# Editing a nanobody against a Paraburkholderia acyl carrier protein

The signature residue of an acyl carrier protein is the serine of its Asp-Ser-Leu motif, which normally bears the phosphopantetheine arm. Here a nanobody covers that serine and the adjoining acidic helix in an acyl carrier protein from Paraburkholderia. All structures and binding effects below come from a prediction model, not from laboratory tests.

Target: MIETAVQKAIALQFGLGDASVNLDAPLSEYDADSLDLVELVMTIEDELDIEIPDDEFGDITLGTKLAGLTGRKLVEIATKFKG

Starting nanobody: QVQLVESGGGLVQAGGSLRLSCAASGSGVEISHTGWYRQAPGKERELVAAIFGAGYADYADSVKGRFTISRDNAKNTVYLQMNSLKPEDTAVYYCNFFAKDTDGDGYQKERYWGKGTPVTVSS

Backbone model:
Amino acid sequence: MIETAVQKAIALQFGLGDASVNLDAPLSEYDADSLDLVELVMTIEDELDIEIPDDEFGDITLGTKLAGLTGRKLVEIATKFKG
Amino acid sequence: QVQLVESGGGLVQAGGSLRLSCAASGSGVEISHTGWYRQAPGKERELVAAIFGAGYADYADSVKGRFTISRDNAKNTVYLQMNSLKPEDTAVYYCNFFAKDTDGDGYQKERYWGKGTPVTVSS
Repeated sequence: MIETAVQKAIALQFGLGDASVNLDAPLSEYDADSLDLVELVMTIEDELDIEIPDDEFGDITLGTKLAGLTGRKLVEIATKFKG
Repeated sequence: QVQLVESGGGLVQAGGSLRLSCAASGSGVEISHTGWYRQAPGKERELVAAIFGAGYADYADSVKGRFTISRDNAKNTVYLQMNSLKPEDTAVYYCNFFAKDTDGDGYQKERYWGKGTPVTVSS
């Protein structure tokens, strides 16, 4: 299930236990930066065997942390590319 | 297996310059995204410069205009040119890169970290 894959990827990358990951929490809550997002997307792509185009994430910059981006948004994006 | 060798750190006067290097070696390695992090004592590690896979570079506001990241793909080496250094730039600097394994199906991607190189900027 796509939600479960995204929750596991977030938990694995940020050292969270098996406790439920809140998909509605912004990734900035885990101090994620732009390369952490890249890694997270790569993990999701591998888990789901999909490719997510870079333009799905808009302009990723270092000067503005991942403002407002959530695991829920990643689920929405991954769903578009999971056939 | 991929190995990272960082160099170029040290002690420098405020206003001075340093150039950090991070060389990656290994069979079948293709570098994609790369960045430089720094961590000052008692502070969290922060990303200060990155080159994304399409080749565009970006910087944290605190270093923009002073630091330049570049990449030499023929040498699998990433550089951070640090100009107009300030005491607040004092930290251990770490290179980080993502590599695609070209020996397999082409989609085994890994994230690698350097051991860190100390930079001290004296006032």

Numbering is sequential along each chain rather than by an antibody scheme. At the start, the nanobody's framework meets target Asp33, CDR2 lies against target Ser34, Leu35, Ile60 and Leu62, and CDR3 reaches along the helix from target Leu35 to Glu45. Each variant edits the nanobody and is compared with the incumbent, the best design so far.

## 1. T34M/Y56I/F98I/K100R

Per the model, T34M/Y56I/F98I/K100R probably enhances recognition of the target, and it becomes the incumbent. In CDR3, Arg100 packs against target Met42 and forms a salt bridge with Asp46, where lysine had no steady contact. Ile98 keeps target Leu35, Val38 and Met42 but releases Glu39. CDR2's Ile56 loses tyrosine's hydrogen bond to the target Ile60 backbone, while CDR1's Met34, like threonine, only grazes target Leu35. Arginine's reach plausibly helps, but the pose also shifts and no edit is isolated.

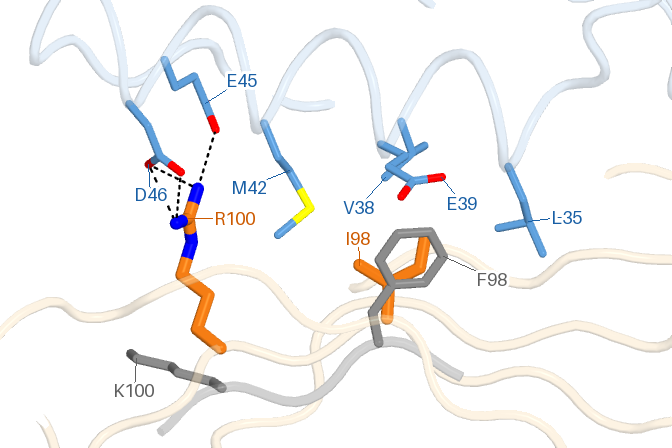
F98I and K100R near target Leu35, Met42 and Asp46, with old side chains gray, new ones orange and target residues blue. Only one of the repeated predictions is pictured each time, with dashes for its possible hydrogen bonds; a bond that most other predictions lack is treated as absent in the text.

## 2. A54P/Y59G/R100K/R111Y

Variant A54P/Y59G/R100K/R111Y has far lower predicted affinity than the incumbent and is dropped. The model cannot place it confidently. Tyrosine cannot reproduce CDR3 Arg111's salt bridges to target Asp36 and Glu39, and lysine may fall short of Asp46. The CDR2 edits replace only glancing contacts but could alter backbone shape.

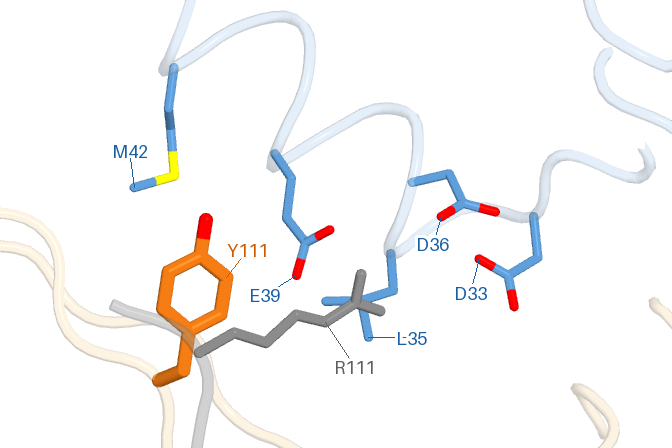
R111Y near target Leu35, Asp36 and Glu39.

## 3. A57T

The A57T change is predicted to help binding and is carried forward. Neither alanine nor threonine at this CDR2 position touches the target steadily, so contacts do not explain the gain. Threonine's branched side chain might stabilize the local strand.

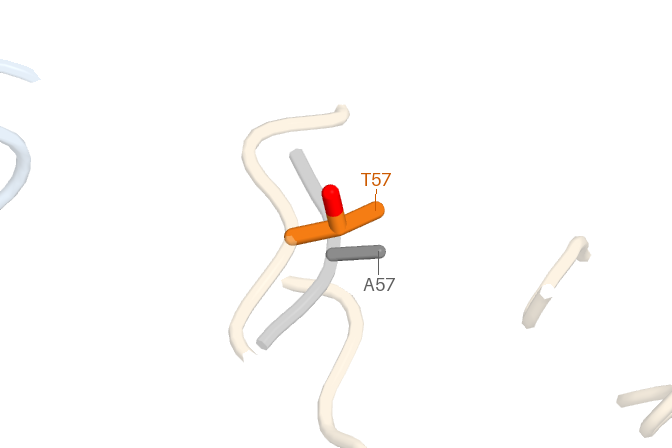
A57T, with no target residue close enough to draw.

## 4. F52Y/G53Y/Y59N/K109N

Per the model, F52Y/G53Y/Y59N/K109N probably impairs recognition severely, so the incumbent stays. Tyr52 gains a hydrogen bond to target Ser34, but binder Asp58 loses its own. The backbone hydrogen bonds from binder positions 53 and 54 to target Asp54 disappear, perhaps because tyrosine distorts a turn that glycine allowed. Asn109 gives up the salt bridge to target Glu39, and position 59 remains marginal.

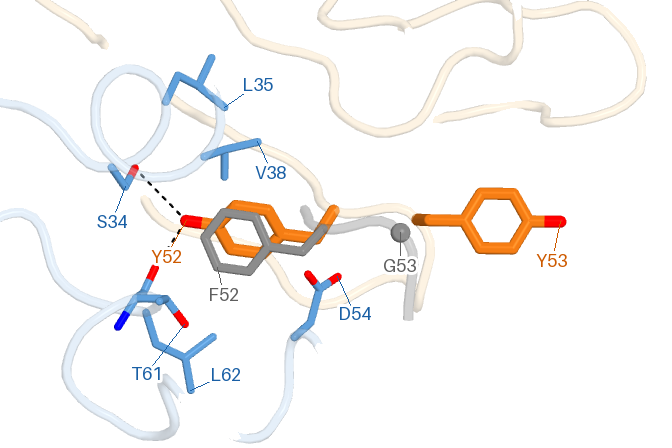
F52Y and G53Y near target Ser34, Val38 and Asp54.

## 5. K109I

Variant K109I has predicted affinity similar to the incumbent's and is not adopted. In CDR3, isoleucine loses lysine's salt bridge to target Glu39 and hydrogen bond to Thr43, yet still packs against Met42 and Thr43. Binder Ser32 also settles against target Met42. Packing apparently compensates for the lost polar bonds.

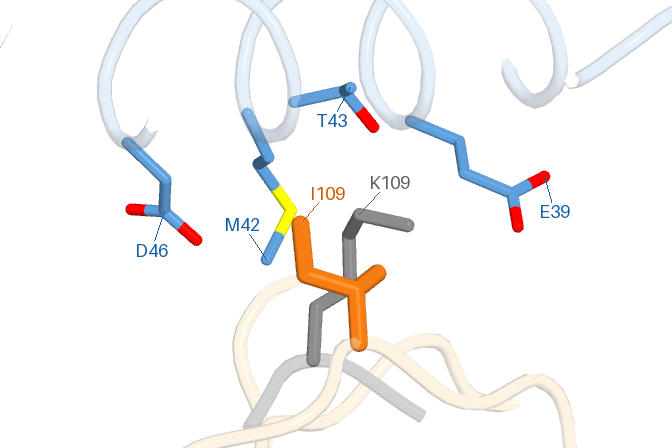
K109I near target Glu39, Met42 and Thr43.

## 6. G35L/A50Q/G53N/R111Y

The G35L/A50Q/G53N/R111Y change is predicted to hurt binding badly and is discarded, with no reliable pose emerging. Binder Gly35 and Ala50 sit by target Leu35, where larger side chains may crowd it. Asn53 replaces the glycine bonded to target Asp54, and Arg111's charge is again removed.

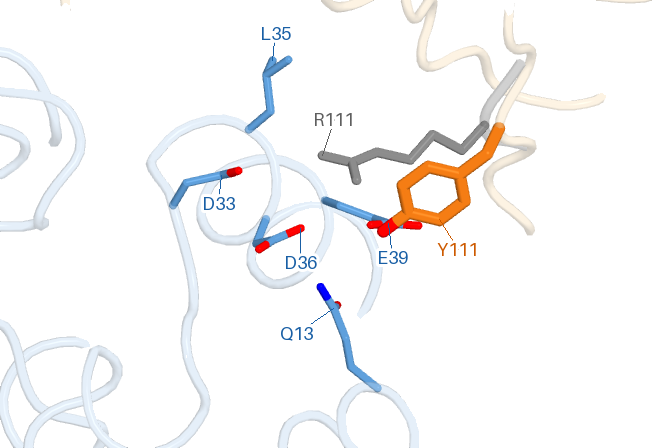
R111Y laid onto the earlier pose, near target Leu35, Asp36 and Glu39.

## 7. V29L/F52I/I98F/A99L

Per the model, V29L/F52I/I98F/A99L probably impairs recognition, and it is set aside. Phe98 adds contact with target Val38, but Ile52 only brushes Ser34 and Val38, which phenylalanine packed against. Binder Arg100 loses target Met42 and Asp46, possibly because bulkier neighbors reposition it. Positions 29 and 99 make no steady contact before or after.

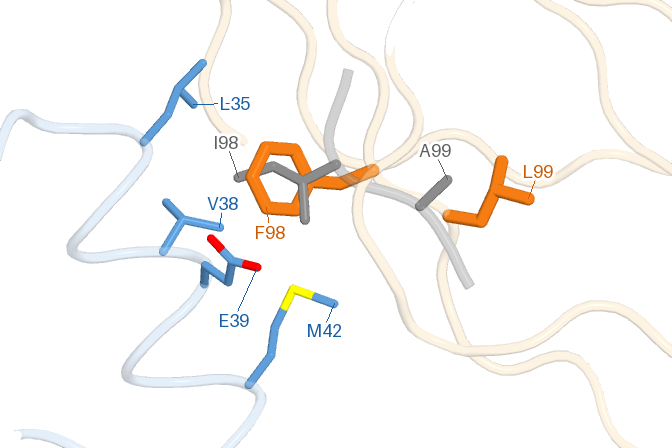
I98F and A99L near target Leu35, Val38, Glu39 and Met42.

## 8. R111L

Variant R111L falls far below the incumbent in predicted affinity and is rejected. This edit alone leaves the model unable to settle on a pose. Arginine packs against target Leu35, hydrogen-bonds to its backbone and bridges to both Asp36 and Glu39. Leucine can offer only packing, which suggests that the polar network anchors CDR3.

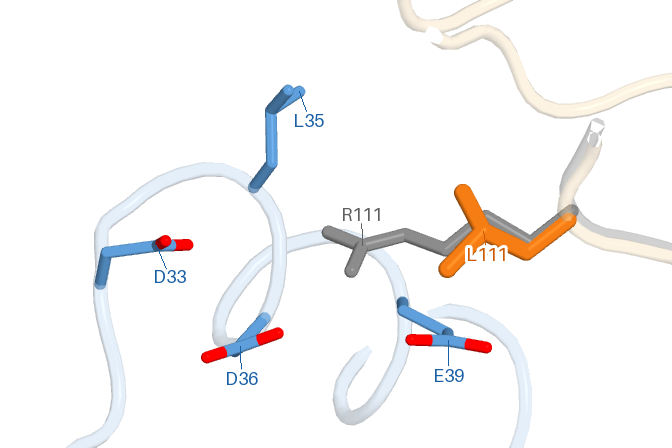
R111L laid onto the earlier pose, near target Leu35, Asp36 and Glu39.

## 9. F52L

The F52L change is predicted to be neutral for binding, and the incumbent stands. Leucine keeps contact with target Val38 and trades Ser34 for Asp54. An aromatic ring therefore seems unnecessary at this CDR2 position.

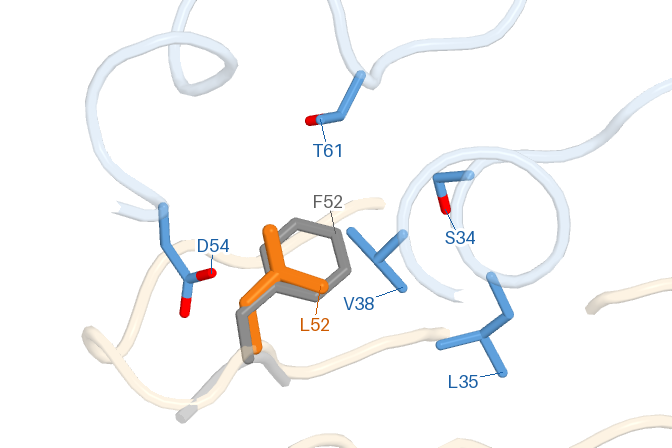
F52L near target Ser34, Val38 and Asp54.

## 10. G53N/D58G/K109G/R111Y

Per the model, G53N/D58G/K109G/R111Y probably impairs recognition severely; it lacks a credible pose and is dropped. Glycines remove Asp58's hydrogen bonds to target Ser34 and the Thr64 backbone, along with Lys109's hold on the target helix. Losing Arg111 could suffice to explain the result, so little is learned about Asn53.

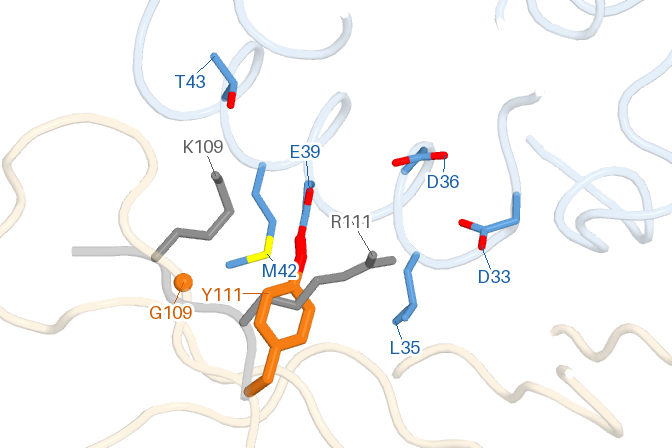
R111Y and K109G near target Asp36, Glu39, Met42 and Thr43.

## 11. N96E/I98Y/K109R/R111K

Variant N96E/I98Y/K109R/R111K has far lower predicted affinity and no dependable pose, so it is discarded. Positions 109 and 111 stay positive, although lysine cannot match arginine's spread of hydrogen bonds. Glu96 brings negative charge beside target Leu35, and Tyr98 may crowd the helix. Any of these could be responsible.

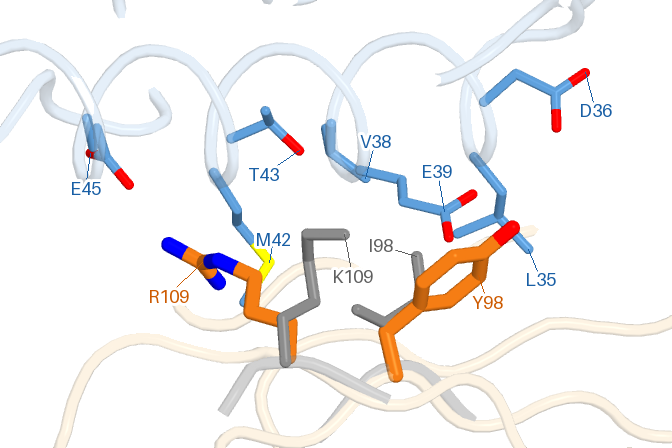
K109R and I98Y laid onto the earlier pose, near target Leu35, Glu39 and Met42.

## 12. D58M

The D58M change is predicted to hurt binding greatly and is not kept. No confident placement survives this single CDR2 edit. Aspartate accepts hydrogen bonds from target Ser34 and the Thr64 backbone while lying against Gly63. Methionine is longer and a poor acceptor, so even this acidic target appears to favor a carboxylate here.

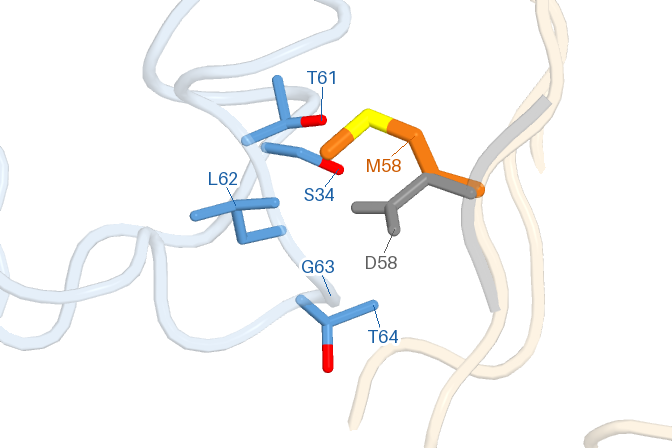
D58M laid onto the earlier pose, near target Ser34, Gly63 and Thr64.

## 13. H33L/F52Y/D58E/I98T

Per the model, H33L/F52Y/D58E/I98T probably weakens recognition sharply, leaving the pose uncertain and the incumbent unchanged. Glu58 preserves the charge but may overshoot target Ser34. Thr98 offers less nonpolar surface to target Leu35 and Met42, while Leu33 and Tyr52 alter both residues resting on target Val38. Their effects cannot be separated.

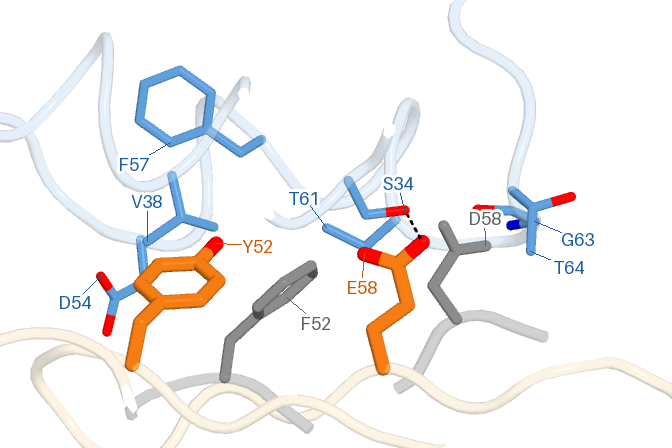
D58E and F52Y near target Ser34, Val38 and Thr64.

## 14. S32E/F52D/K109D/R111I

Variant S32E/F52D/K109D/R111I is far weaker in predicted affinity, cannot be placed reliably and is rejected. Acidic side chains now face an acidic surface: Asp109 replaces a partner of target Glu39, Glu32 sits near target Met42, and Asp52 replaces the ring on target Val38. Repulsion probably compounds the loss of Arg111.

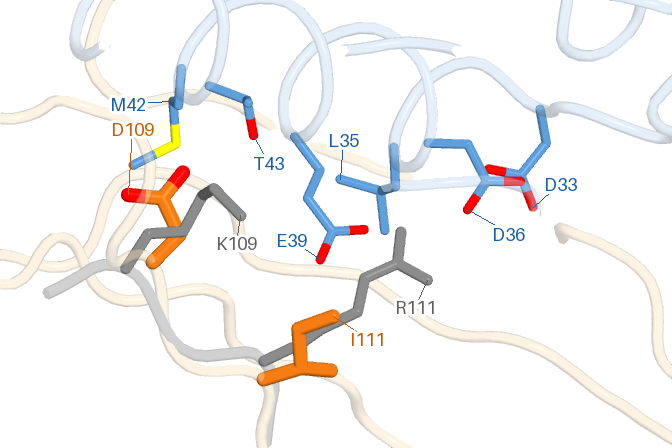
R111I and K109D laid onto the earlier pose, near target Asp36, Glu39 and Thr43.

## 15. F52M/D58W/I98S/K109G

The F52M/D58W/I98S/K109G change is predicted to hurt binding heavily and is set aside without a convincing pose. Bulky tryptophan replaces the aspartate bonded to target Ser34, while Ser98 and Gly109 strip away packing around target Met42. These losses mask whether Met52 suits target Val38.

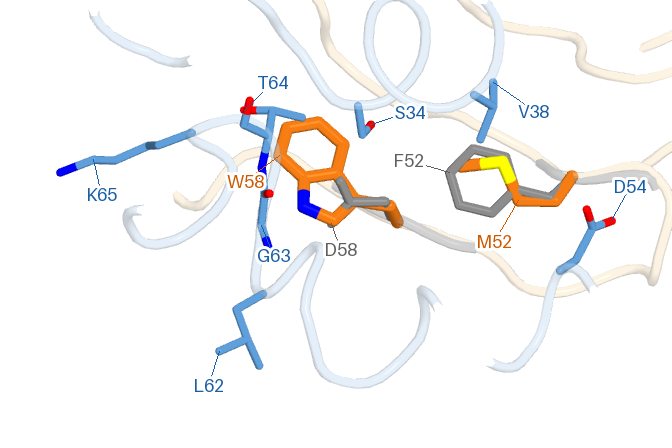
D58W and F52M laid onto the earlier pose, near target Ser34, Val38 and Gly63.

## 16. S32K/F52L/G55S/K109I

Per the model, S32K/F52L/G55S/K109I probably enhances recognition, and it becomes the incumbent. CDR1's Lys32 packs against target Met42, which serine only grazed. Leu52 retains target Val38, Ile109 retains target Met42 and Thr43, and Ser55 makes no steady contact. Binder Arg100 gains a salt bridge to target Glu45, while binder Ala54 loses its backbone bond to target Asp54. Since F52L and K109I were each neutral alone, the gain may come from the other edits or from the combination.

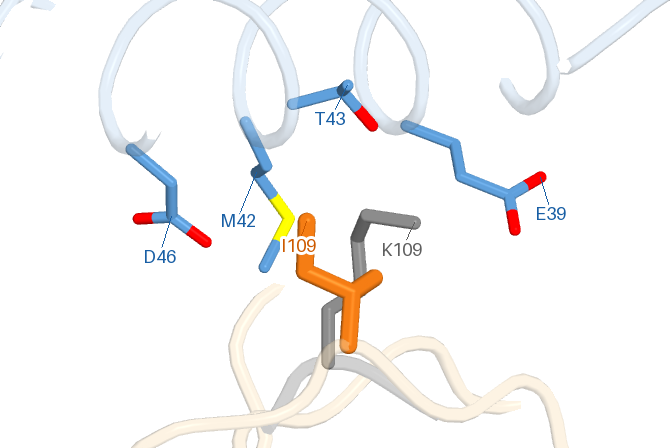
K109I near target Glu39, Met42, Thr43 and Asp46.

## 17. H33I/G53L/D58Q/Y59D

Variant H33I/G53L/D58Q/Y59D has far lower predicted affinity and no trustworthy pose, so the incumbent remains. Gln58 is longer than aspartate and uncharged, which may disrupt bonding to target Ser34 and the Gly63 backbone. Ile33 changes the packing on target Val38, Leu53 may strain CDR2, and Asp59 adds negative charge near target Thr64.

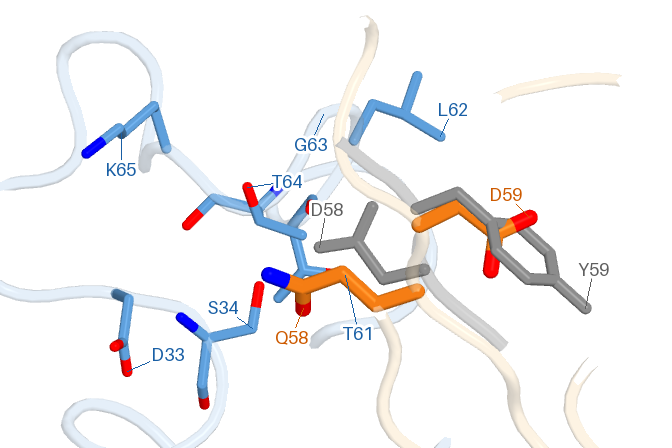
D58Q and Y59D laid onto the earlier pose, near target Ser34, Gly63 and Thr64.

## What this target wants

The best design is variant 16, which carries S32K/T34M/F52L/G55S/Y56I/A57T/F98I/K100R/K109I. Its predicted binding is far better than the starting nanobody's, and its modelled interface is moderately confident.

Final nanobody: QVQLVESGGGLVQAGGSLRLSCAASGSGVEIKHMGWYRQAPGKERELVAAILGASITDYADSVKGRFTISRDNAKNTVYLQMNSLKPEDTAVYYCNFIARDTDGDGYQIERYWGKGTPVTVSS

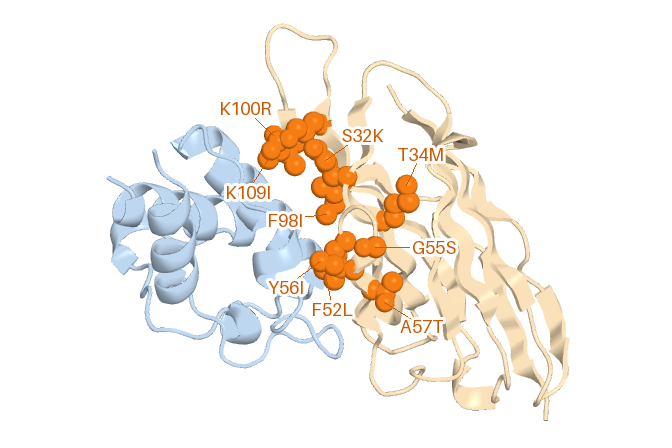
The whole final complex, with the target pale blue, the binder pale orange and side chains that differ from the start as orange spheres.

The predictions favor two polar anchors on the binder, each supported by a single-edit variant: Arg111 facing target Asp36 and Glu39, and Asp58 facing target Ser34 and the nearby loop backbone. They also favor Arg100 reaching target Glu45 and Asp46, and Thr57, although those cases rest respectively on combined edits and an unexplained gain.

Between the anchors, the preferred design surrounds the target's hydrophobic residues. Binder Tyr37, Leu47, Ala50 and Ile98 cover target Leu35, with Tyr37 also bonding to target Asp33. Binder His33 and Leu52 cover target Val38, and Lys32, Ile98, Arg100 and Ile109 gather around target Met42. Position 52 accepts phenylalanine or leucine, and position 109 lysine or isoleucine.

Above all, the predictions argue against replacing either anchor. More tentatively, because these edits came in groups, they disfavor replacing binder Gly53, crowding target Leu35 and adding acidic side chains opposite the acidic helix.